Interviewer: The target is a Rap1a immunity protein domain-containing protein from Phyllobacterium.

Target sequence: MLSWLLPLARIMVSKDISRGGMGNEACLLVAAMVAASVLPARADGFYDGNKLLKLCRSKDFDERGVCTGYVVAAADAWASYRIVNGKPTCLRPSVTVGQVQDVVVKFLEDNPGNRDINASTIAIRALYLAFCKQD

Starting nanobody, numbered sequentially like the target: QVQLQESGGGLVQAGGSLRLSCAASGSGILINAMGWYRQAPGKEREFVAGINFAGITNYADSVKGRFTISRDNDTVYLQMNSLKPEDTAVYYCAAGRDLSLRRRSDVDYWGQGTQVTVSS

This is the structural model for those sequences.
Amino acid sequence: MLSWLLPLARIMVSKDISRGGMGNEACLLVAAMVAASVLPARADGFYDGNKLLKLCRSKDFDERGVCTGYVVAAADAWASYRIVNGKPTCLRPSVTVGQVQDVVVKFLEDNPGNRDINASTIAIRALYLAFCKQD
Amino acid sequence: QVQLQESGGGLVQAGGSLRLSCAASGSGILINAMGWYRQAPGKEREFVAGINFAGITNYADSVKGRFTISRDNDTVYLQMNSLKPEDTAVYYCAAGRDLSLRRRSDVDYWGQGTQVTVSS
């Protein structure tokens, strides 16, 4: 993922002269241990397109429920994102949850080479193309 | 796989304008964001402007109001107005599979860079 030895050196450089000194080796070791223990979550979010498509195709009712919930949340977040950017929300009142899910699933199926990116990015791209592109 | 070709750099007097272009080529990979970074001598490469597939833009504070980013399919343009000597840098086209290019870790593909020099 990342080399965390550099944050230790930066901590040493930013040390306040007025505070007096700790031993350089002790500061380096503490910063390195903290940096190693604070690894970020995946940069692409929690689900990629492969995971989402697996959930959407699952025979397990609970997993299909996760698919539906994810797609609805992505659509609602996308609508909010458009509003704060001065764009219309694009989804007509007659558009159903099932229709939104079908659009996202078909896009995942049609784009296998791109399933390894953040699932919310894929969903938003699919919804844009289906409901907003005509704008 | 994805190749980015920049054009439009050069020398211009302070207060002048330049327009940069970047064309992306390649197949099978969705490019969801395109934009520009710049690197002045002795400084780190910094974000300038980005635009995603939905036309939503983002700008560094230092260029807001002076620079305008736009996109036509897989080609991105940067209109740079009211140029200042501090805008002198190598400008790099950037592309990403995420919606934003704000962080350097968001950039999946880089161009070779084009020099912009603003003389006083």
């Amino acid at each position: 993922m990342l080399s965390w030895l550099l944050p230790l050196a930066r901590i040493m450089v930013s040390k306040d002269i007025s505070r007096g000194g700790m031993g350089n080796e002790a500061c380096l070791l503490v910063a390195a241990m903290v940096a190693a223990s604070v690894l970020p979550a995946r940069a692409d979010g929690f689900y990629d397109g492969n995971k989402l498509l697996k959930l959407c195709r699952s025979k397990d009712f609970d997993e299909r429920g996760v698919c539906t919930g994810y797609v609805v949340a992505a659509a609602d977040a996308w609508a909010s994102y458009r509003i704060v950017n001065g764009k219309p929300t694009c989804l007509r009142p007659s558009v159903t949850v099932g229709q939104v899910q079908d659009v996202v699933v078909k896009f995942l199926e049609d784009n296998p080479g791109n399933r390894d990116i953040n699932a919310s990015t894929i969903a938003i791209r699919a919804l844009y193309l289906a409901f907003c592109k005509q704008d | 796989q994805v190749q980015l070709q920049e054009s439009g750099g050069g020398l211009v007097q302070a207060g002048g304008s330049l327009r940069l272009s970047c064309a992306a080529s390649g197949s099978g990979i969705l490019i969801n964001a395109m934009g520009w970074y710049r690197q002045a001598p002795g400084k780190e490469r910094e974000f300038v402007a980005g635009i995603n597939f939905a036309g939503i833009t983002n700008y560094a504070d230092s260029v807001k109001g002076r620079f305008t980013i736009s996109r036509d399919n897989d080609t991105v343009y940067l209109q740079m107005n009211s140029l200042k000597p501090e805008d002198t840098a190598v400008y790099y086209c950037a592309a990403g599979r995420d919606l934003s290019l704000r962080r350097r870790s968001d950039v999946d593909y880089w161009g070779q860079g084009t020099q912009v020099t603003v003389s006083s």

Designer: Every structure and binding verdict here comes from prediction, not measurement.

Interviewer: The first mutant has binder replacements A33S, in CDR1, and D98E, in CDR3. A33 has no stable contact, and D98 grazes target T121. Harmful or helpful?

Designer: Helpful, the predictions say, so both stay. E98 hydrogen-bonds to target T121 and the N118 backbone, while binder I31 gains a backbone hydrogen bond to target R125. Glutamate's extra reach plausibly matters, though S33, still without steady contact, could contribute indirectly.

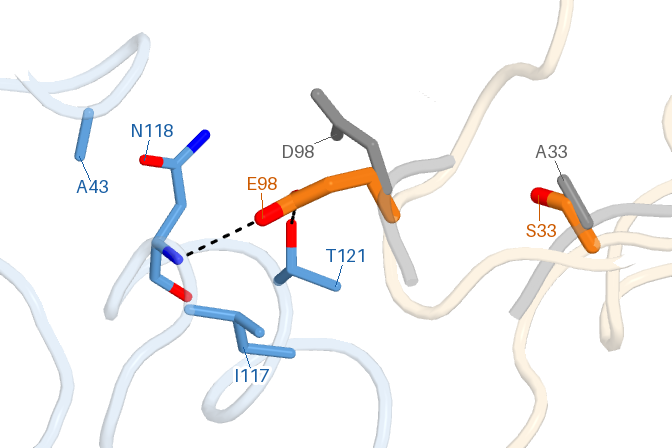
D98E and A33S near target I117, N118 and T121, with old side chains gray, new ones orange and target residues blue. Dashes in these pictures mark polar contacts in a single prediction; the text follows the consensus of the predictions, so the two can differ.

Interviewer: In CDR1, I29 brushes target G113 and N114; L30 rests against F107, N114 and R125, its backbone bonding to N114. Are I29V and L30I a gain or a loss?

Designer: A predicted gain, and both are kept. V29 settles against target G113, and I30 meets F107 and N111, retaining the backbone bond. Binder R97 adds a hydrogen bond to the G113 backbone. The reshaped loop may simply sit better.

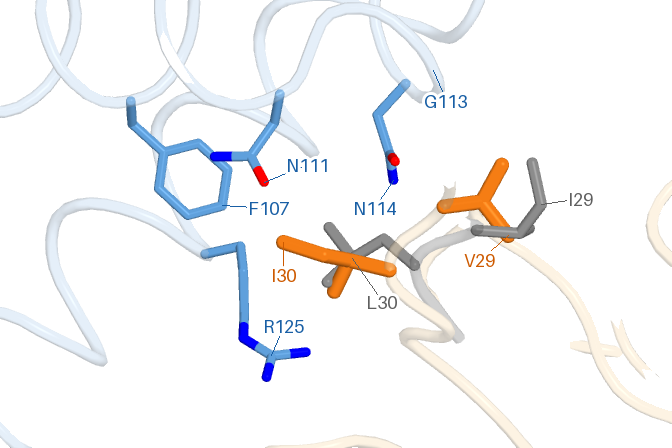
L30I and I29V with target F107, N111, G113 and N114.

Interviewer: Now I30R, I56L and R97K. Besides I30's contacts, I56 in CDR2 lies against target Y81 and N85, and R97 forms a salt bridge with target D116. Is this neutral?

Designer: No, it's predicted to be very detrimental, with no reliable pose. Burying a charge beside target F107 could be costly, and lysine may not reproduce arginine's bonds, but the causes can't be separated.

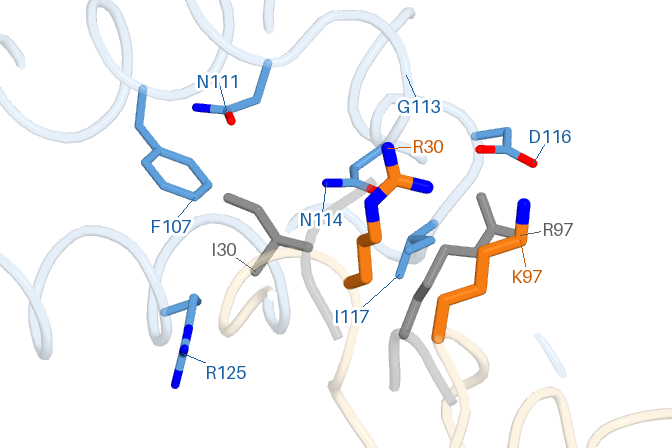
I30R and R97K with target F107, N111 and D116.

Interviewer: Binder N32 hydrogen-bonds to target R125, and A54 nestles against target W78 and Y128. Is binding preserved, improved or reduced by N32Y, A54M and I56V?

Designer: Sharply reduced, in prediction, and no convincing complex emerges. Larger residues at 32 and 54 might crowd the target's helices, while valine might fall short of its Y81.

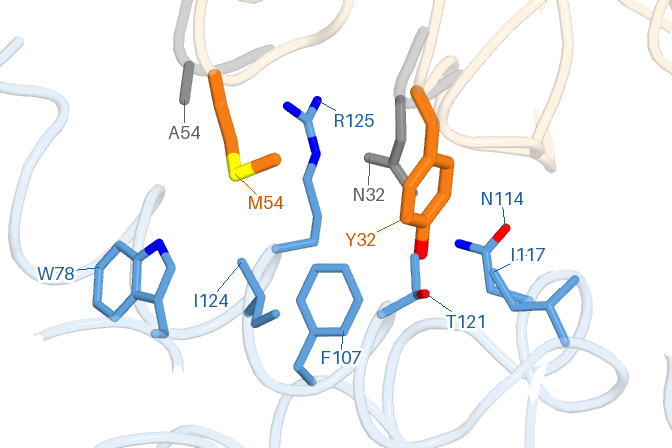
N32Y and A54M with target W78, T121 and R125.

Interviewer: Binder G28 skims target G113, and N52 hydrogen-bonds to target Y81. Do G28V and N52V harm or help?

Designer: They're expected to do great harm. V28 only grazes target R125, and V52 cannot supply the hydrogen bond. CDR1 also loses its backbone bonds to target N114 and R125, perhaps because it needs glycine's flexibility.

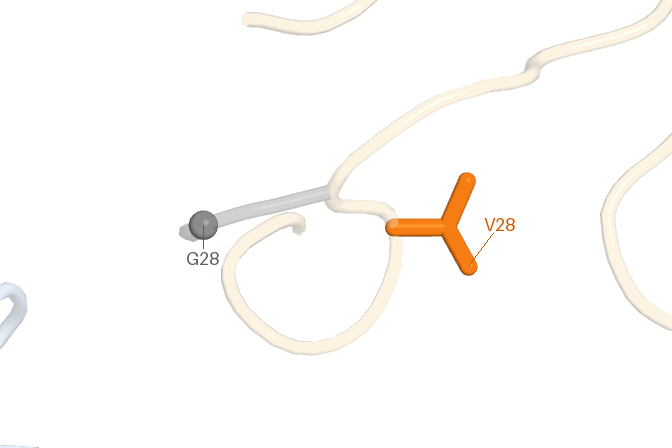
G28V, with the old binder laid onto the new pose and no target residue close enough to draw.

Interviewer: How about V29Q with E98Y, where V29 contacts target G113 and E98 bonds to target N118 and T121? Gain or loss?

Designer: A large computed loss. Q29 makes only glancing contact. Y98 leans on target D44 and I117 without glutamate's hydrogen bonds, and those from binder I31 and R97 to target R125 and G113 disappear. Ring packing seems a poor substitute for that polar network.

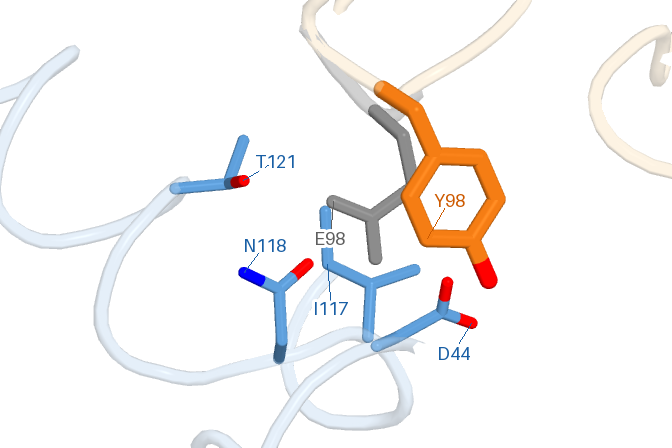
E98Y with target D44, I117, N118 and T121.

Interviewer: Next are V29P, L99P and R103K. V29 sits against target G113; in CDR3, L99 touches target T121 and R103 pairs with target D44. A neutral change?

Designer: No, the modelled binding is far worse, and the pose is uncertain. Proline restricts the backbone and removes its hydrogen-bond donor, so either loop could be distorted.

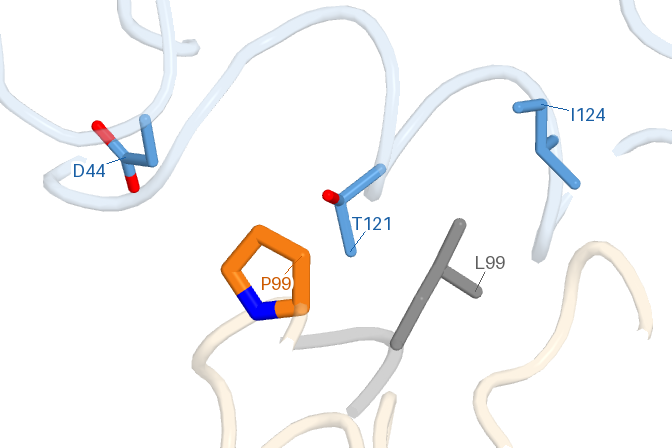
L99P with target D44, T121 and I124.

Interviewer: N58S in CDR2, with S100D and L101V in CDR3, replaces residues lacking steady target contact. Is binding preserved, improved or reduced?

Designer: Improved, by prediction, making this the best design so far. The new residues make no steady contact either, so any explanation is indirect. Binder G28 gains a backbone bond to target N114, N32 meets target T121, and E98 adds a hydrogen bond to target N118, though V29 leaves G113. The loops may have shifted.

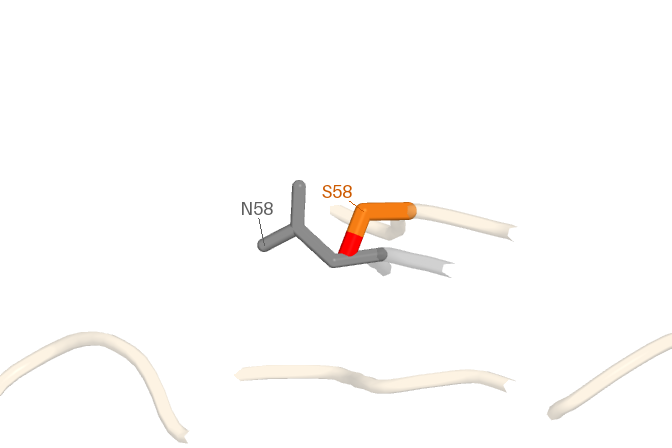
N58S, with no target residue close enough to draw.

Interviewer: V29 now just brushes target N114, while I30 lies against F107, N111 and N114. Are V29Y and I30D harmful or helpful?

Designer: Very harmful, the model suggests. Y29 takes over target F107 and the backbone bond to N114, also reaching R125 and L129, while D30 hardly engages. Binder G28 and N52 lose their hydrogen bonds. Aspartate probably suits this partly hydrophobic patch poorly, and the loop rearranges.

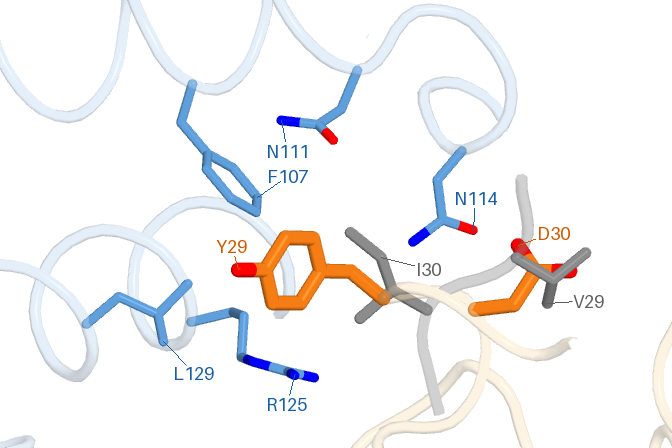
I30D and V29Y with target F107, N114, R125 and L129.

Interviewer: And I30W alone, at that same patch: gain or loss?

Designer: A predicted gain, which is carried forward. W30 keeps isoleucine's contacts and extends to target I117, I122 and R125. Binder I56 picks up target K87, although G28's backbone bond goes. The broad indole ring likely fills space that isoleucine leaves empty.

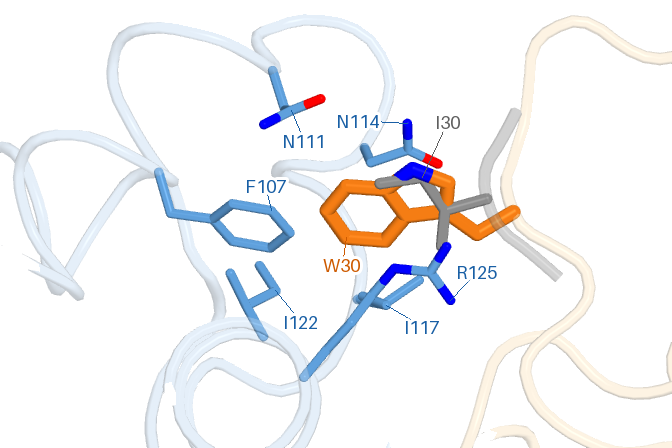
I30W with target F107, N111, N114, I117, I122 and R125.

Interviewer: A54 adjoins target W78 and Y128, and L99 now covers target T121 and I124. Is A54L with L99T neutral?

Designer: No, it's computed to be detrimental. L54 touches target Y81, I124 and Y128 but loses W78, and T99 merely grazes T121. G28's bond returns without making up the difference. Leucine may be too bulky at 54, or threonine too short and polar at 99.

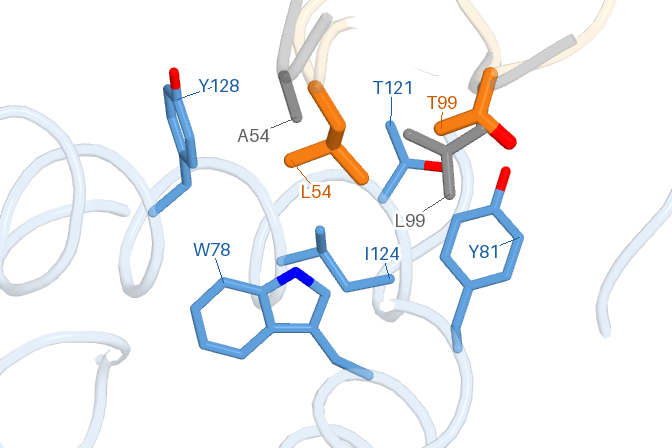
A54L and L99T with target W78, Y81, T121, I124 and Y128.

Interviewer: Suppose L99T comes with W30T instead, replacing the ring that spans target F107 to I122. Preserved, improved or reduced?

Designer: Predicted binding is greatly reduced, with no dependable pose. Both replacements shrink hydrophobic side chains, presumably leaving too little to hold either patch.

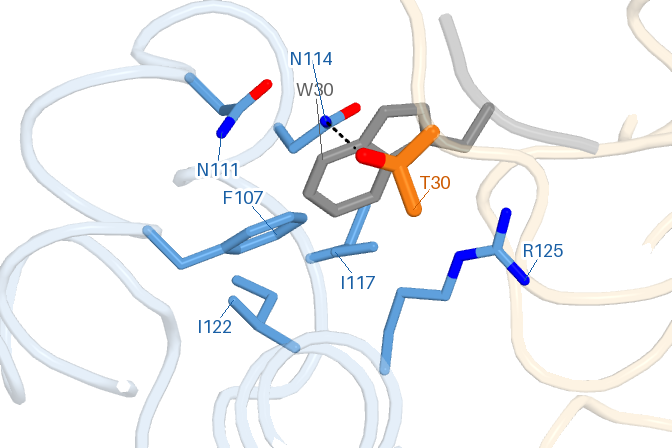
W30T with target F107, I117 and I122.

Interviewer: W30Y changes that ring, and E98L replaces the partner of target N118 and T121. Harmful or helpful?

Designer: Markedly harmful, in the model. Y30 retains only target F107 and N111, without the backbone bond to N114. L98 makes faint contacts, and L99 slips off target I124. A smaller ring and missing hydrogen bonds could both be responsible.

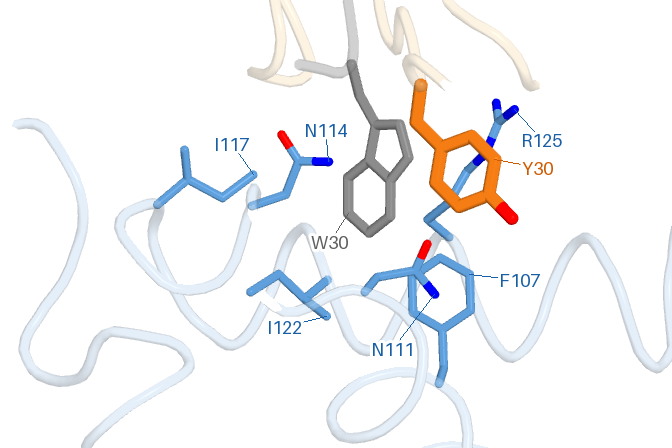
W30Y with target F107, N111, N114 and I122.

Interviewer: In CDR2, F53 lies across target I124, R125 and Y128. Would you call F53V a gain or a loss?

Designer: A loss, as predicted. V53 reaches only R125. Binder A54 loses target W78 and Y128, and W30 loses target I117, although G28 regains its bond. The phenyl ring seems to seat its neighbors as well as itself.

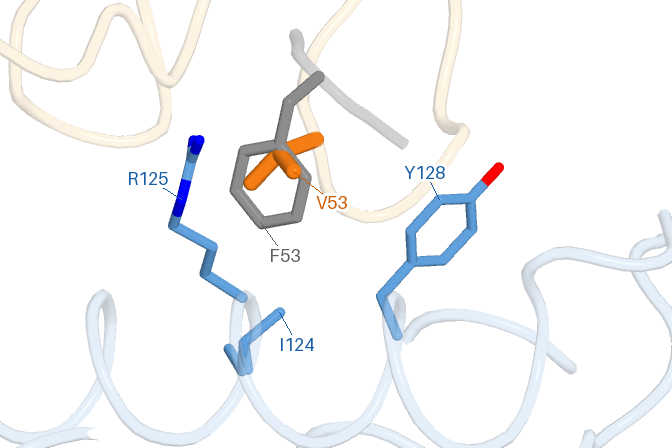
F53V with target I124, R125 and Y128.

Interviewer: Is A54S, beside target W78 and Y128, a neutral change?

Designer: Yes, about neutral in prediction, so alanine stays. Serine makes the same contacts, suggesting that a small residue fits here even with a hydroxyl.

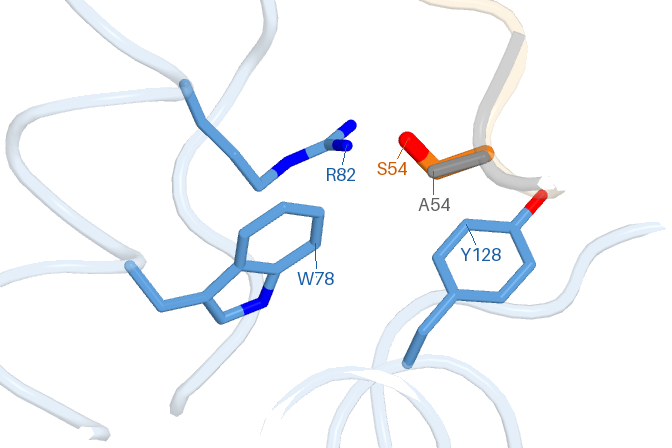
A54S with target W78, R82 and Y128.

Interviewer: Take F53L, I56V and L99V. F53 and L99 share target I124, and I56 touches target Y81, N85 and K87. Is binding preserved, improved or reduced?

Designer: It's expected to fall steeply, and no trustworthy pose appears. Each replacement stays hydrophobic but is smaller, so the lost packing may add up.

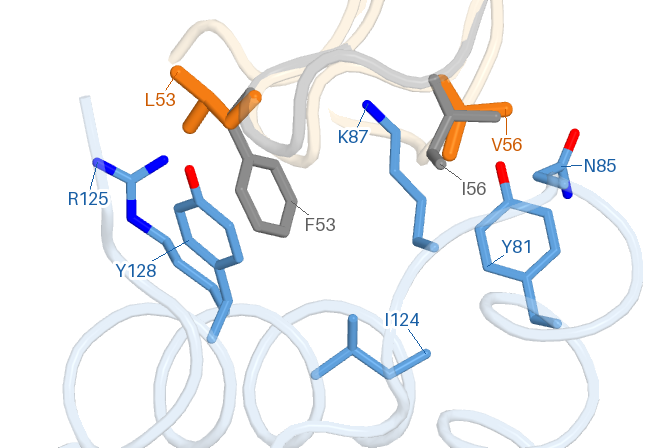
F53L and I56V, laid onto the earlier design's pose, with target Y81, N85, I124 and Y128.

Interviewer: What about W30S, F53Y and I56L, at the residues facing target F107, Y128 and Y81 respectively? Harmful or helpful?

Designer: Severely harmful, by prediction, again without a credible pose. Losing tryptophan's surface is a plausible cause, but the other replacements aren't tested alone.

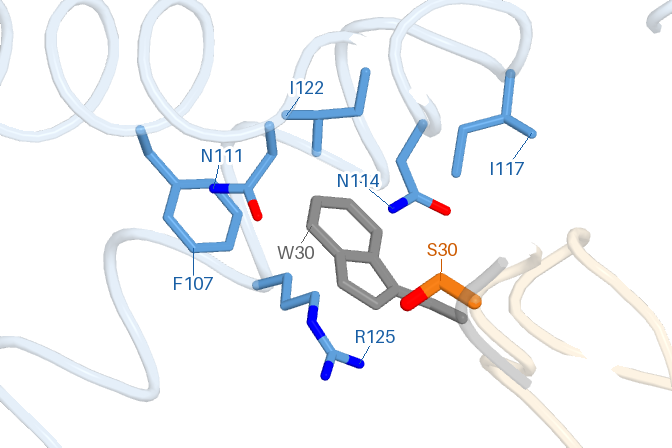
W30S, laid onto the earlier design's pose, with target F107, I117 and I122.

Interviewer: Which design is best overall?

Designer: The mutant that introduces W30, predicted to bind far better than the start, with a confident interface. It carries I29V, L30W, A33S, N58S, D98E, S100D and L101V.

Final sequence: QVQLQESGGGLVQAGGSLRLSCAASGSGVWINSMGWYRQAPGKEREFVAGINFAGITSYADSVKGRFTISRDNDTVYLQMNSLKPEDTAVYYCAAGRELDVRRRSDVDYWGQGTQVTVSS

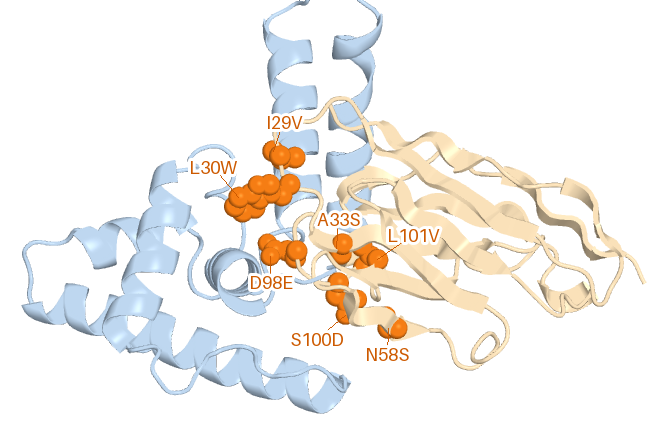
The final complex, with the target pale blue, the binder pale orange and side chains differing from the start as orange spheres.

Interviewer: What does this target want from a binder?

Designer: The predictions favor large aromatics at binder positions 30 and 53: tryptophan against target F107, I117 and I122, and phenylalanine across I124, R125 and Y128. These have the clearest support, from single replacements. A small residue suits 54, and the best design keeps I56 and L99 for hydrophobic packing.

For polar contacts, they favor E98 bonding to target N118 and T121, N32 to R125 and N52 to Y81, with binder R97 and R103 paired to target D116 and D44. That evidence is less direct, since these positions change only in combination.

The predictions argue against shrinking F53 and, more tentatively, against small or charged residues at 30, bulk at 54, shorter side chains at 56 or 99, and giving up the hydrogen bonds at 98.